# Side-chain swaps in a nanobody against a TonB C-terminal domain-containing protein

The target was a TonB C-terminal domain-containing protein from Bacteriovoracales.

Target sequence: MKVLALLLLVSCSTFEKRDQARDLQSQMLRALNEKSPEFANCAKEHNLFKELGNDRVRVVLDLDINSKGQVEKFKIDNQQYPRKFVDCMFSVADLIIFPKLEKDQVVELTQPFIFSK

Starting nanobody: DVQLVESGGGLVQPGGSLRLSCAASGRTSSLFLYGWFRQAPGKEREFVVAISWRGTTNDAVSLEGRFTISRDNAKNTVYLQINSLRPEDTAVYYCASSLIYLRGSDSNEEDYLYWGQGTLVTVSS

Here is the predicted structure of the unmutated complex.
């Protein structure tokens, strides 16, 4: 009976690791997406649509997040955007509190946003 | 929510080439890590190669130059080019994807949330 109990413990540990990874990924994306209204307000307040001449603009956010849940690196894609818009987007992203990690590792998080007038 | 469908498997001769495709559908705009895994008969599934949104690739097998991953974000498709095929490459090849990239964890299959059903590659002697 001891062998059967050992096999069950290994199986439970594997499911727990997969569930934890899924939960972490979901928490990271939820933390970012909860700021969607603030990101959209950056586009409205700093004339993104007028400056680019479009009613819909796709912007790709590219973040490095450290194990303390802090944004270490923020980049939007290489298209030219109004400087005040970029500064606004960074200020919003810098306020996000991401989940902390147990290990000293970095999360690369890339999220496209579509802004509409 | 997300579906991955592999294609391009088949019977090939040793020394031949094959290109596998992985078509993603559904909510694909947040899929930022794609990986290929394979499972040979009687063996555990193993990591082959991954590509991040940034285009960084990581190969887990010492088969550099034979396995090349690429992605076409406009088509939501990832490709695996396999050159100089050998009998030991015979396996079911699986495409997998994830919502984020944990740096240094692209070989851990537990971190991949979505999986295809696989495509069989057979290298006959």

All structures and binding effects described here were computed, and only experiments could confirm them.

## CDR3 along the target's strands and helix

R103→W was flagged as probably binding more loosely than the starting design. This CDR3 arginine had formed salt bridges with target D64 and E108 and a backbone hydrogen bond with target V106. The mutant could not be placed reliably, so its contacts were unknown, but losing a positive charge beside acidic residues was a plausible cause. Arginine stayed.

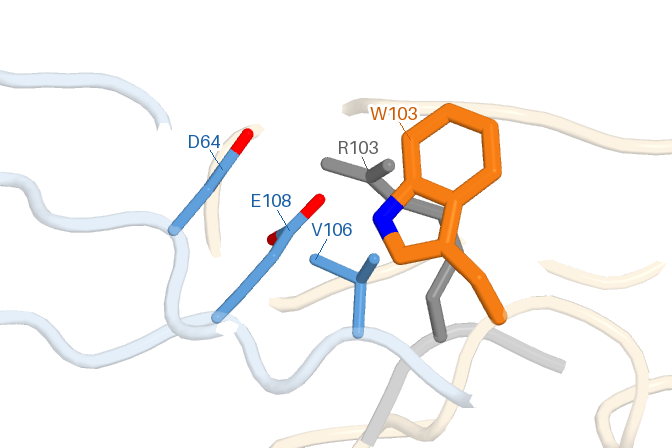
R103→W, with the old side chain in gray, the new one in orange and target D64, V106 and E108 in blue. In every panel, a dashed line is a polar contact in that particular model; some don't hold up in repeat predictions, and the text doesn't count them.

For L99→T, also in CDR3, the predicted binding outlook was negative. Leucine had rested against target L29 while its backbone hydrogen-bonded to target Q25. This mutant also lacked a trustworthy pose and was dropped. The shorter, more polar threonine may have been a poor partner for the leucine on the target's helix.

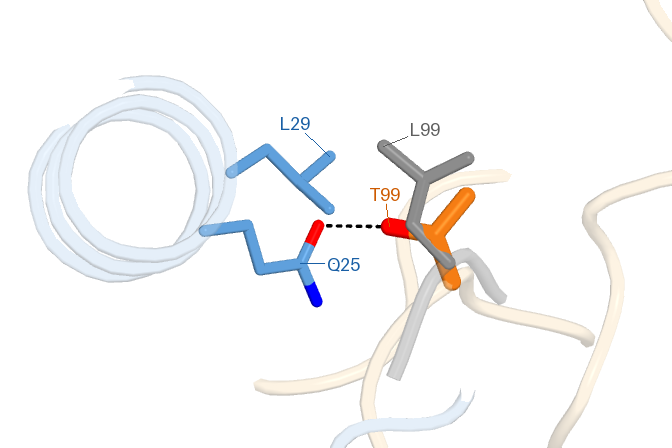
L99→T beside target Q25 and L29.

Per the model, I100→L/L113→F probably boosted affinity. The binder shifted: its residue 100 left target V107 and L109 for A21 and L24 while staying against Q25, and its residue 113 moved from target R22 and Q25 to K17, R18 and A21. Hydrogen bonds to target Q25 from binder S98 and D111 gave way to one from the backbone of binder S30. Target R22 gained a salt bridge with binder D1, but also came near the like charge of binder R27. Neither CDR3 swap could be credited alone, and both were carried forward.

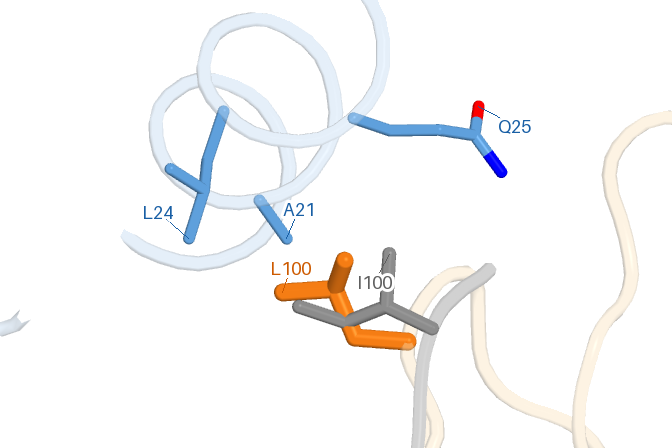
I100→L with target A21, L24 and Q25, the old binder superimposed on the new pose.

From what the model said, D111→W likely enhanced binding greatly. The CDR3 aspartate had formed a salt bridge with target K17, whereas tryptophan lay against target A21 and L24. Covering that nonpolar patch with a broad ring was probably worth more than the ion pair. The pose moved again, bringing binder F32, W53 and L99 against target E108, D62 and Q25, respectively. Binder D1 and R27 left target R22, and binder S30 lost its bond to target Q25, so relief of charge repulsion may have been part of the balance. This mutant became the best design so far.

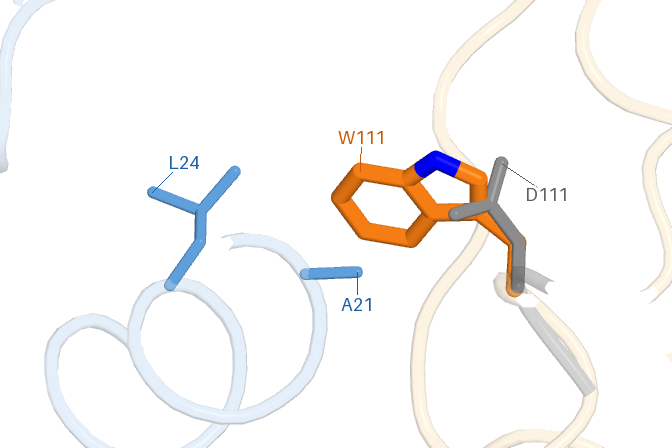
D111→W with target A21 and L24, the old binder superimposed on the new pose.

## CDR1 and the base of CDR3

As for S30→N, the binder was predicted to bind about as well as before. This CDR1 serine had only grazed target T110 and P112, and asparagine sat more fully against the proline. A polar amide presumably gained little from that nonpolar ring, and serine was retained.

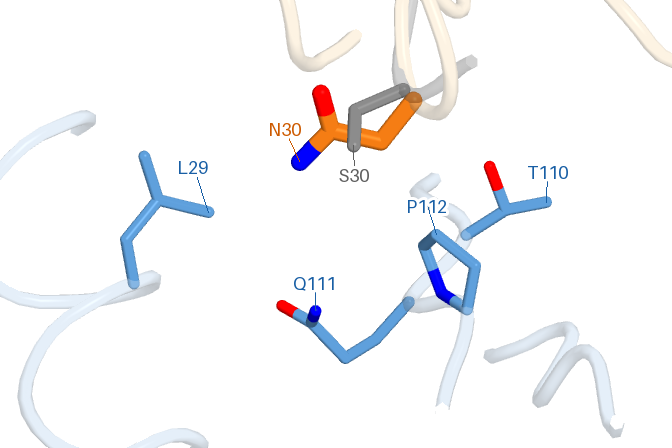
S30→N near target L29, T110, Q111 and P112.

F113→L was expected to improve binding. Phenylalanine had by then been touching target A21, R22 and Q25, and the restored leucine kept R22 and Q25. Meanwhile, binder L100 gained a backbone hydrogen bond to target Q25 and contact with target L29 and L109. In this pose, the smaller side chain may have let CDR3 settle more closely against the target. The reversal was kept.

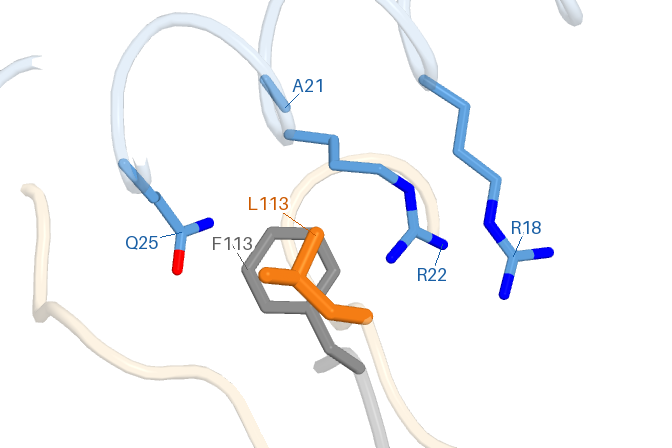
F113→L beside target R18, A21, R22 and Q25.

F32→N was flagged as a probable gain in predicted affinity over the best design so far. The CDR1 phenylalanine had lain across target E108, L109 and T110. Asparagine still touched the latter two and hydrogen-bonded to both the backbone and the side chain of target T110, suggesting that this strand offered polar partners that a phenyl ring could not use. Binder S30 reached target L29 as binder L100 left it, and binder W53 withdrew from target V60 and D62. Asparagine was carried forward.

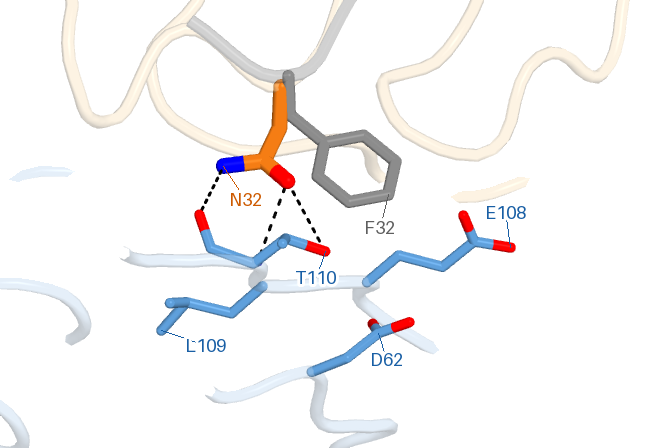
F32→N with target D62, E108, L109 and T110.

The computed binding outlook for S98→N in CDR3 was negative. Both side chains only brushed target Q25, so the local contacts explained little. Binder W111 did lose its packing against that glutamine, hinting that the extra bulk disturbed the loop. Serine stayed.

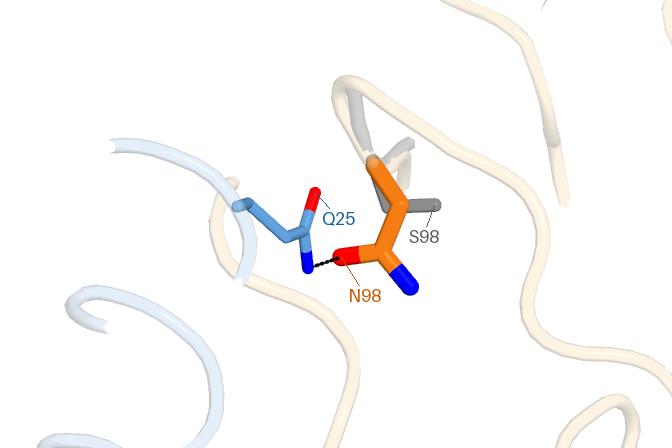
S98→N next to target Q25.

Per the model, W111→Y/L113→Q probably lowered affinity sharply. Tryptophan had covered target A21, L24 and Q25, with a backbone hydrogen bond to the last, but tyrosine kept only A21. Glutamine merely skimmed the helix where leucine had leaned on target R22 and Q25. Binder S30 and L99 lost target L29, and binder L100 lost its bond to target Q25. New contacts from binder W53 to target V60 and D62, and from binder L100 to target L24, apparently did not compensate. Reduced nonpolar cover of the helix was a likely cause, though the swaps' effects could not be separated. Both were discarded.

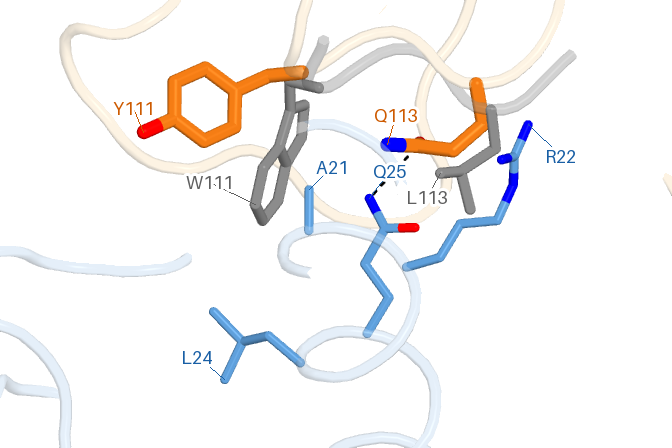
W111→Y/L113→Q with target A21, R22, L24 and Q25.

## The acidic patch and the surrounding strands

From what the model said, R54→I/L113→K likely diminished binding severely. The CDR2 arginine had formed salt bridges with target D62, D64 and E108 and a hydrogen bond to the backbone of target L63. Isoleucine scarcely reached target D62 and T110, and the lysine in CDR3 hardly met target R22, which shared its charge. Binder S98 gained a hydrogen bond to target Q25, but binder L99 no longer packed there, and binder S30 left target L29. Either swap could have done the damage, and neither was kept.

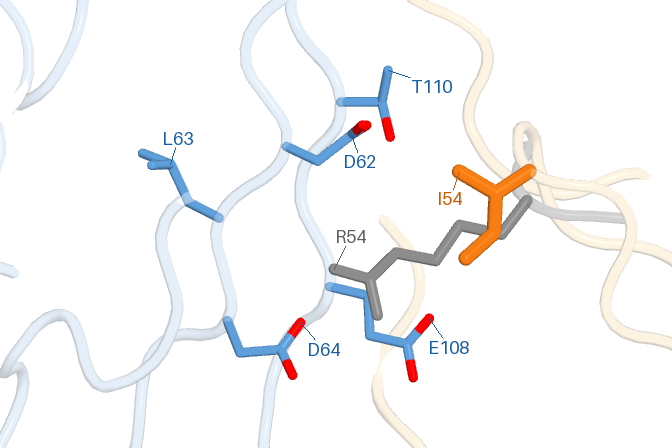
R54→I near target D62, L63, D64, E108 and T110.

As for R103→Y, the binder ended up with weaker predicted binding. Tyrosine preserved the backbone bond to target V106 and the contact with target V106 and E108, and it hydrogen-bonded to target D64. Binder W53 also regained target V60. The salt bridges were gone, however, suggesting that a neutral hydrogen bond could not replace the charge. Arginine was retained.

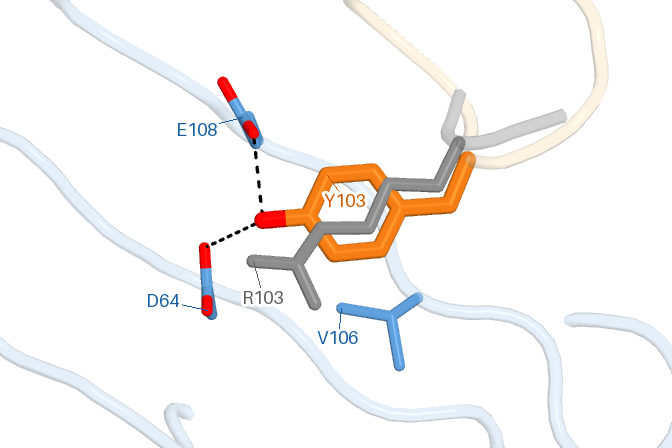
R103→Y beside target D64, V106 and E108.

For S29→T/S52→N, the modelled binding outlook was neutral. In CDR1, threonine had less contact with target P112 than serine had. In CDR2, asparagine turned a glancing approach to target E108 into a hydrogen bond. These changes may have cancelled, or each may have mattered little. The pair was not adopted.

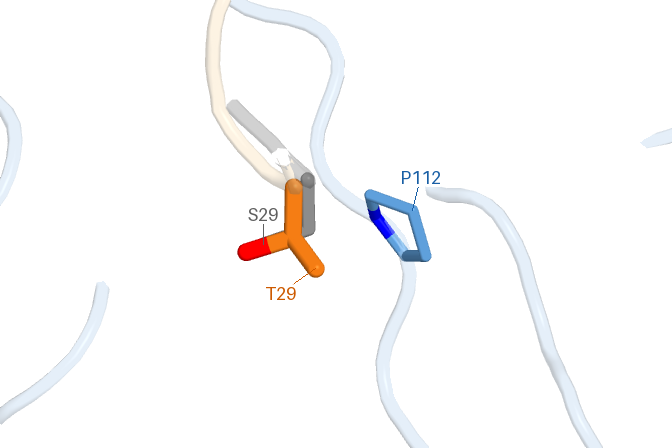
S29→T next to target P112.

Per the model, N32→Q probably lowered affinity. Glutamine kept the hydrogen bonds to target T110 but lost contact with target L109. Since the amide was the same, the extra methylene probably spoiled the close fit against the strand. Asparagine stayed.

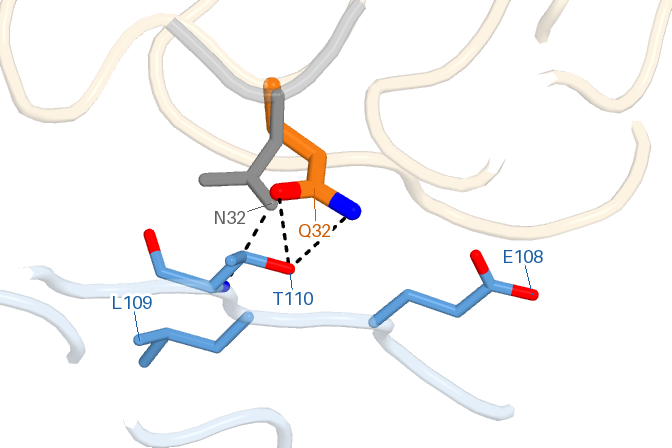
N32→Q with target E108, L109 and T110.

From what the model said, W53→Q likely had no real effect on binding. Both side chains at this CDR2 position rested on target T110, so the large ring appeared dispensable in this pose. The best design so far kept its tryptophan.

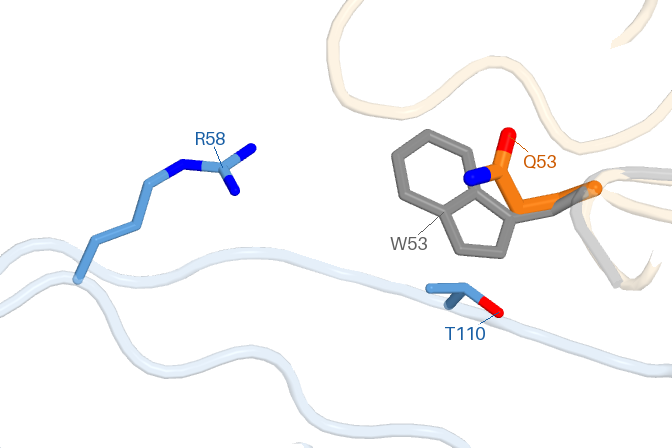
W53→Q near target R58 and T110.

As for R103→S, the binder was predicted to bind far worse. Serine lost the salt bridges to target D64 and E108 and the backbone bond to target V106, which it now only grazed. Binder S98 gained a hydrogen bond to target Q25, to little apparent benefit. Tyrosine had at least preserved the packing, so losing both charge and reach plausibly explained the larger penalty. The swap was dropped.

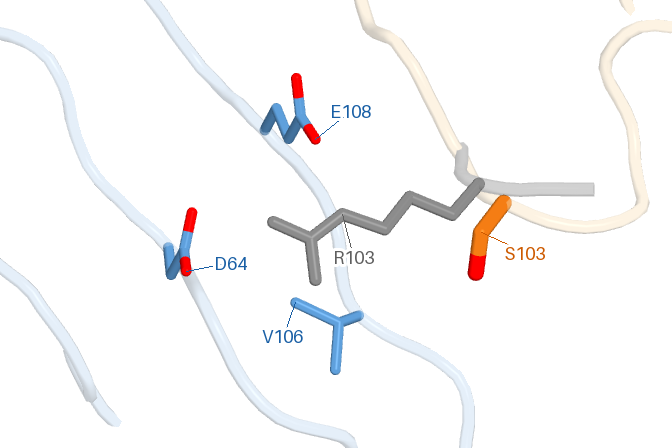
R103→S beside target D64, V106 and E108.

L102→F was expected to leave binding about as it was. The CDR3 leucine had touched target Q105 and V107. Phenylalanine added target L24 and Q25, and the backbone of binder R103 gained a hydrogen bond to target Q105. The contacts did not explain the lack of benefit, and leucine stayed.

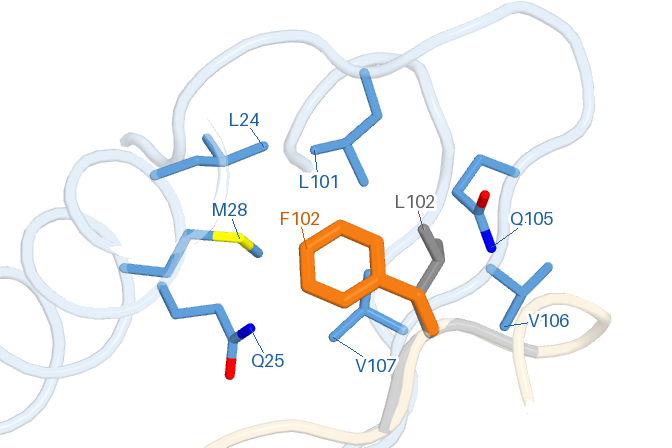
L102→F among target residues including L24, Q25, Q105 and V107.

## The whole interface

The best design overall carried F32→N/I100→L/D111→W, with its original L113 restored. It was predicted to bind far better than the starting nanobody, and its interface was modelled with confidence.

Final nanobody: DVQLVESGGGLVQPGGSLRLSCAASGRTSSLNLYGWFRQAPGKEREFVVAISWRGTTNDAVSLEGRFTISRDNAKNTVYLQINSLRPEDTAVYYCASSLLYLRGSDSNEEWYLYWGQGTLVTVSS

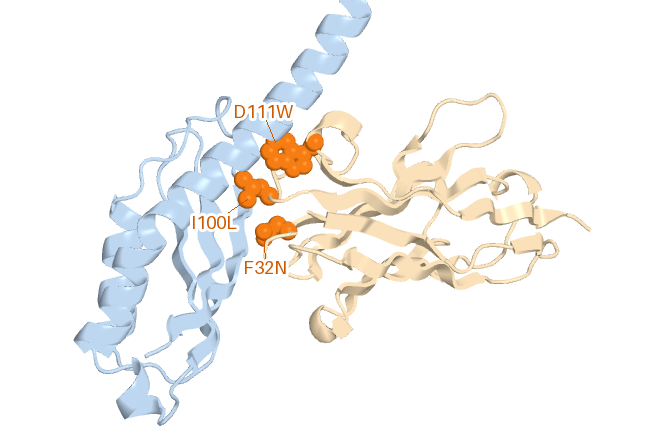
The final complex, with the target in pale blue, the binder in pale orange and the side chains that differ from the start as orange spheres.

On the target's strands, the predictions favored polar and charged partners. Binder arginines 54 and 103 met the acidic patch of target D62, D64 and E108, although only position 103 was tested alone. The backbones of binder Y101 and R103 paired with target E108 and V106, and a short amide at binder position 32 suited target T110 better than a ring or a longer amide.

On the target's helix, from A21 to L29, the predictions favored nonpolar cover with backbone hydrogen bonds to Q25. The binder supplied this with tryptophan at 111 and leucines at 99, 100 and 113, though the contribution of L100 was never isolated.

The predictions argued against uncharged residues at binder position 103, threonine at 99, asparagine at 98 and, once W111 was present, phenylalanine at 113. They also disfavored a polar residue at 113 combined with the loss of binder R54 or W111. The swaps tried at binder positions 29, 30, 52, 53 and 102 made little predicted difference, even when they added contacts.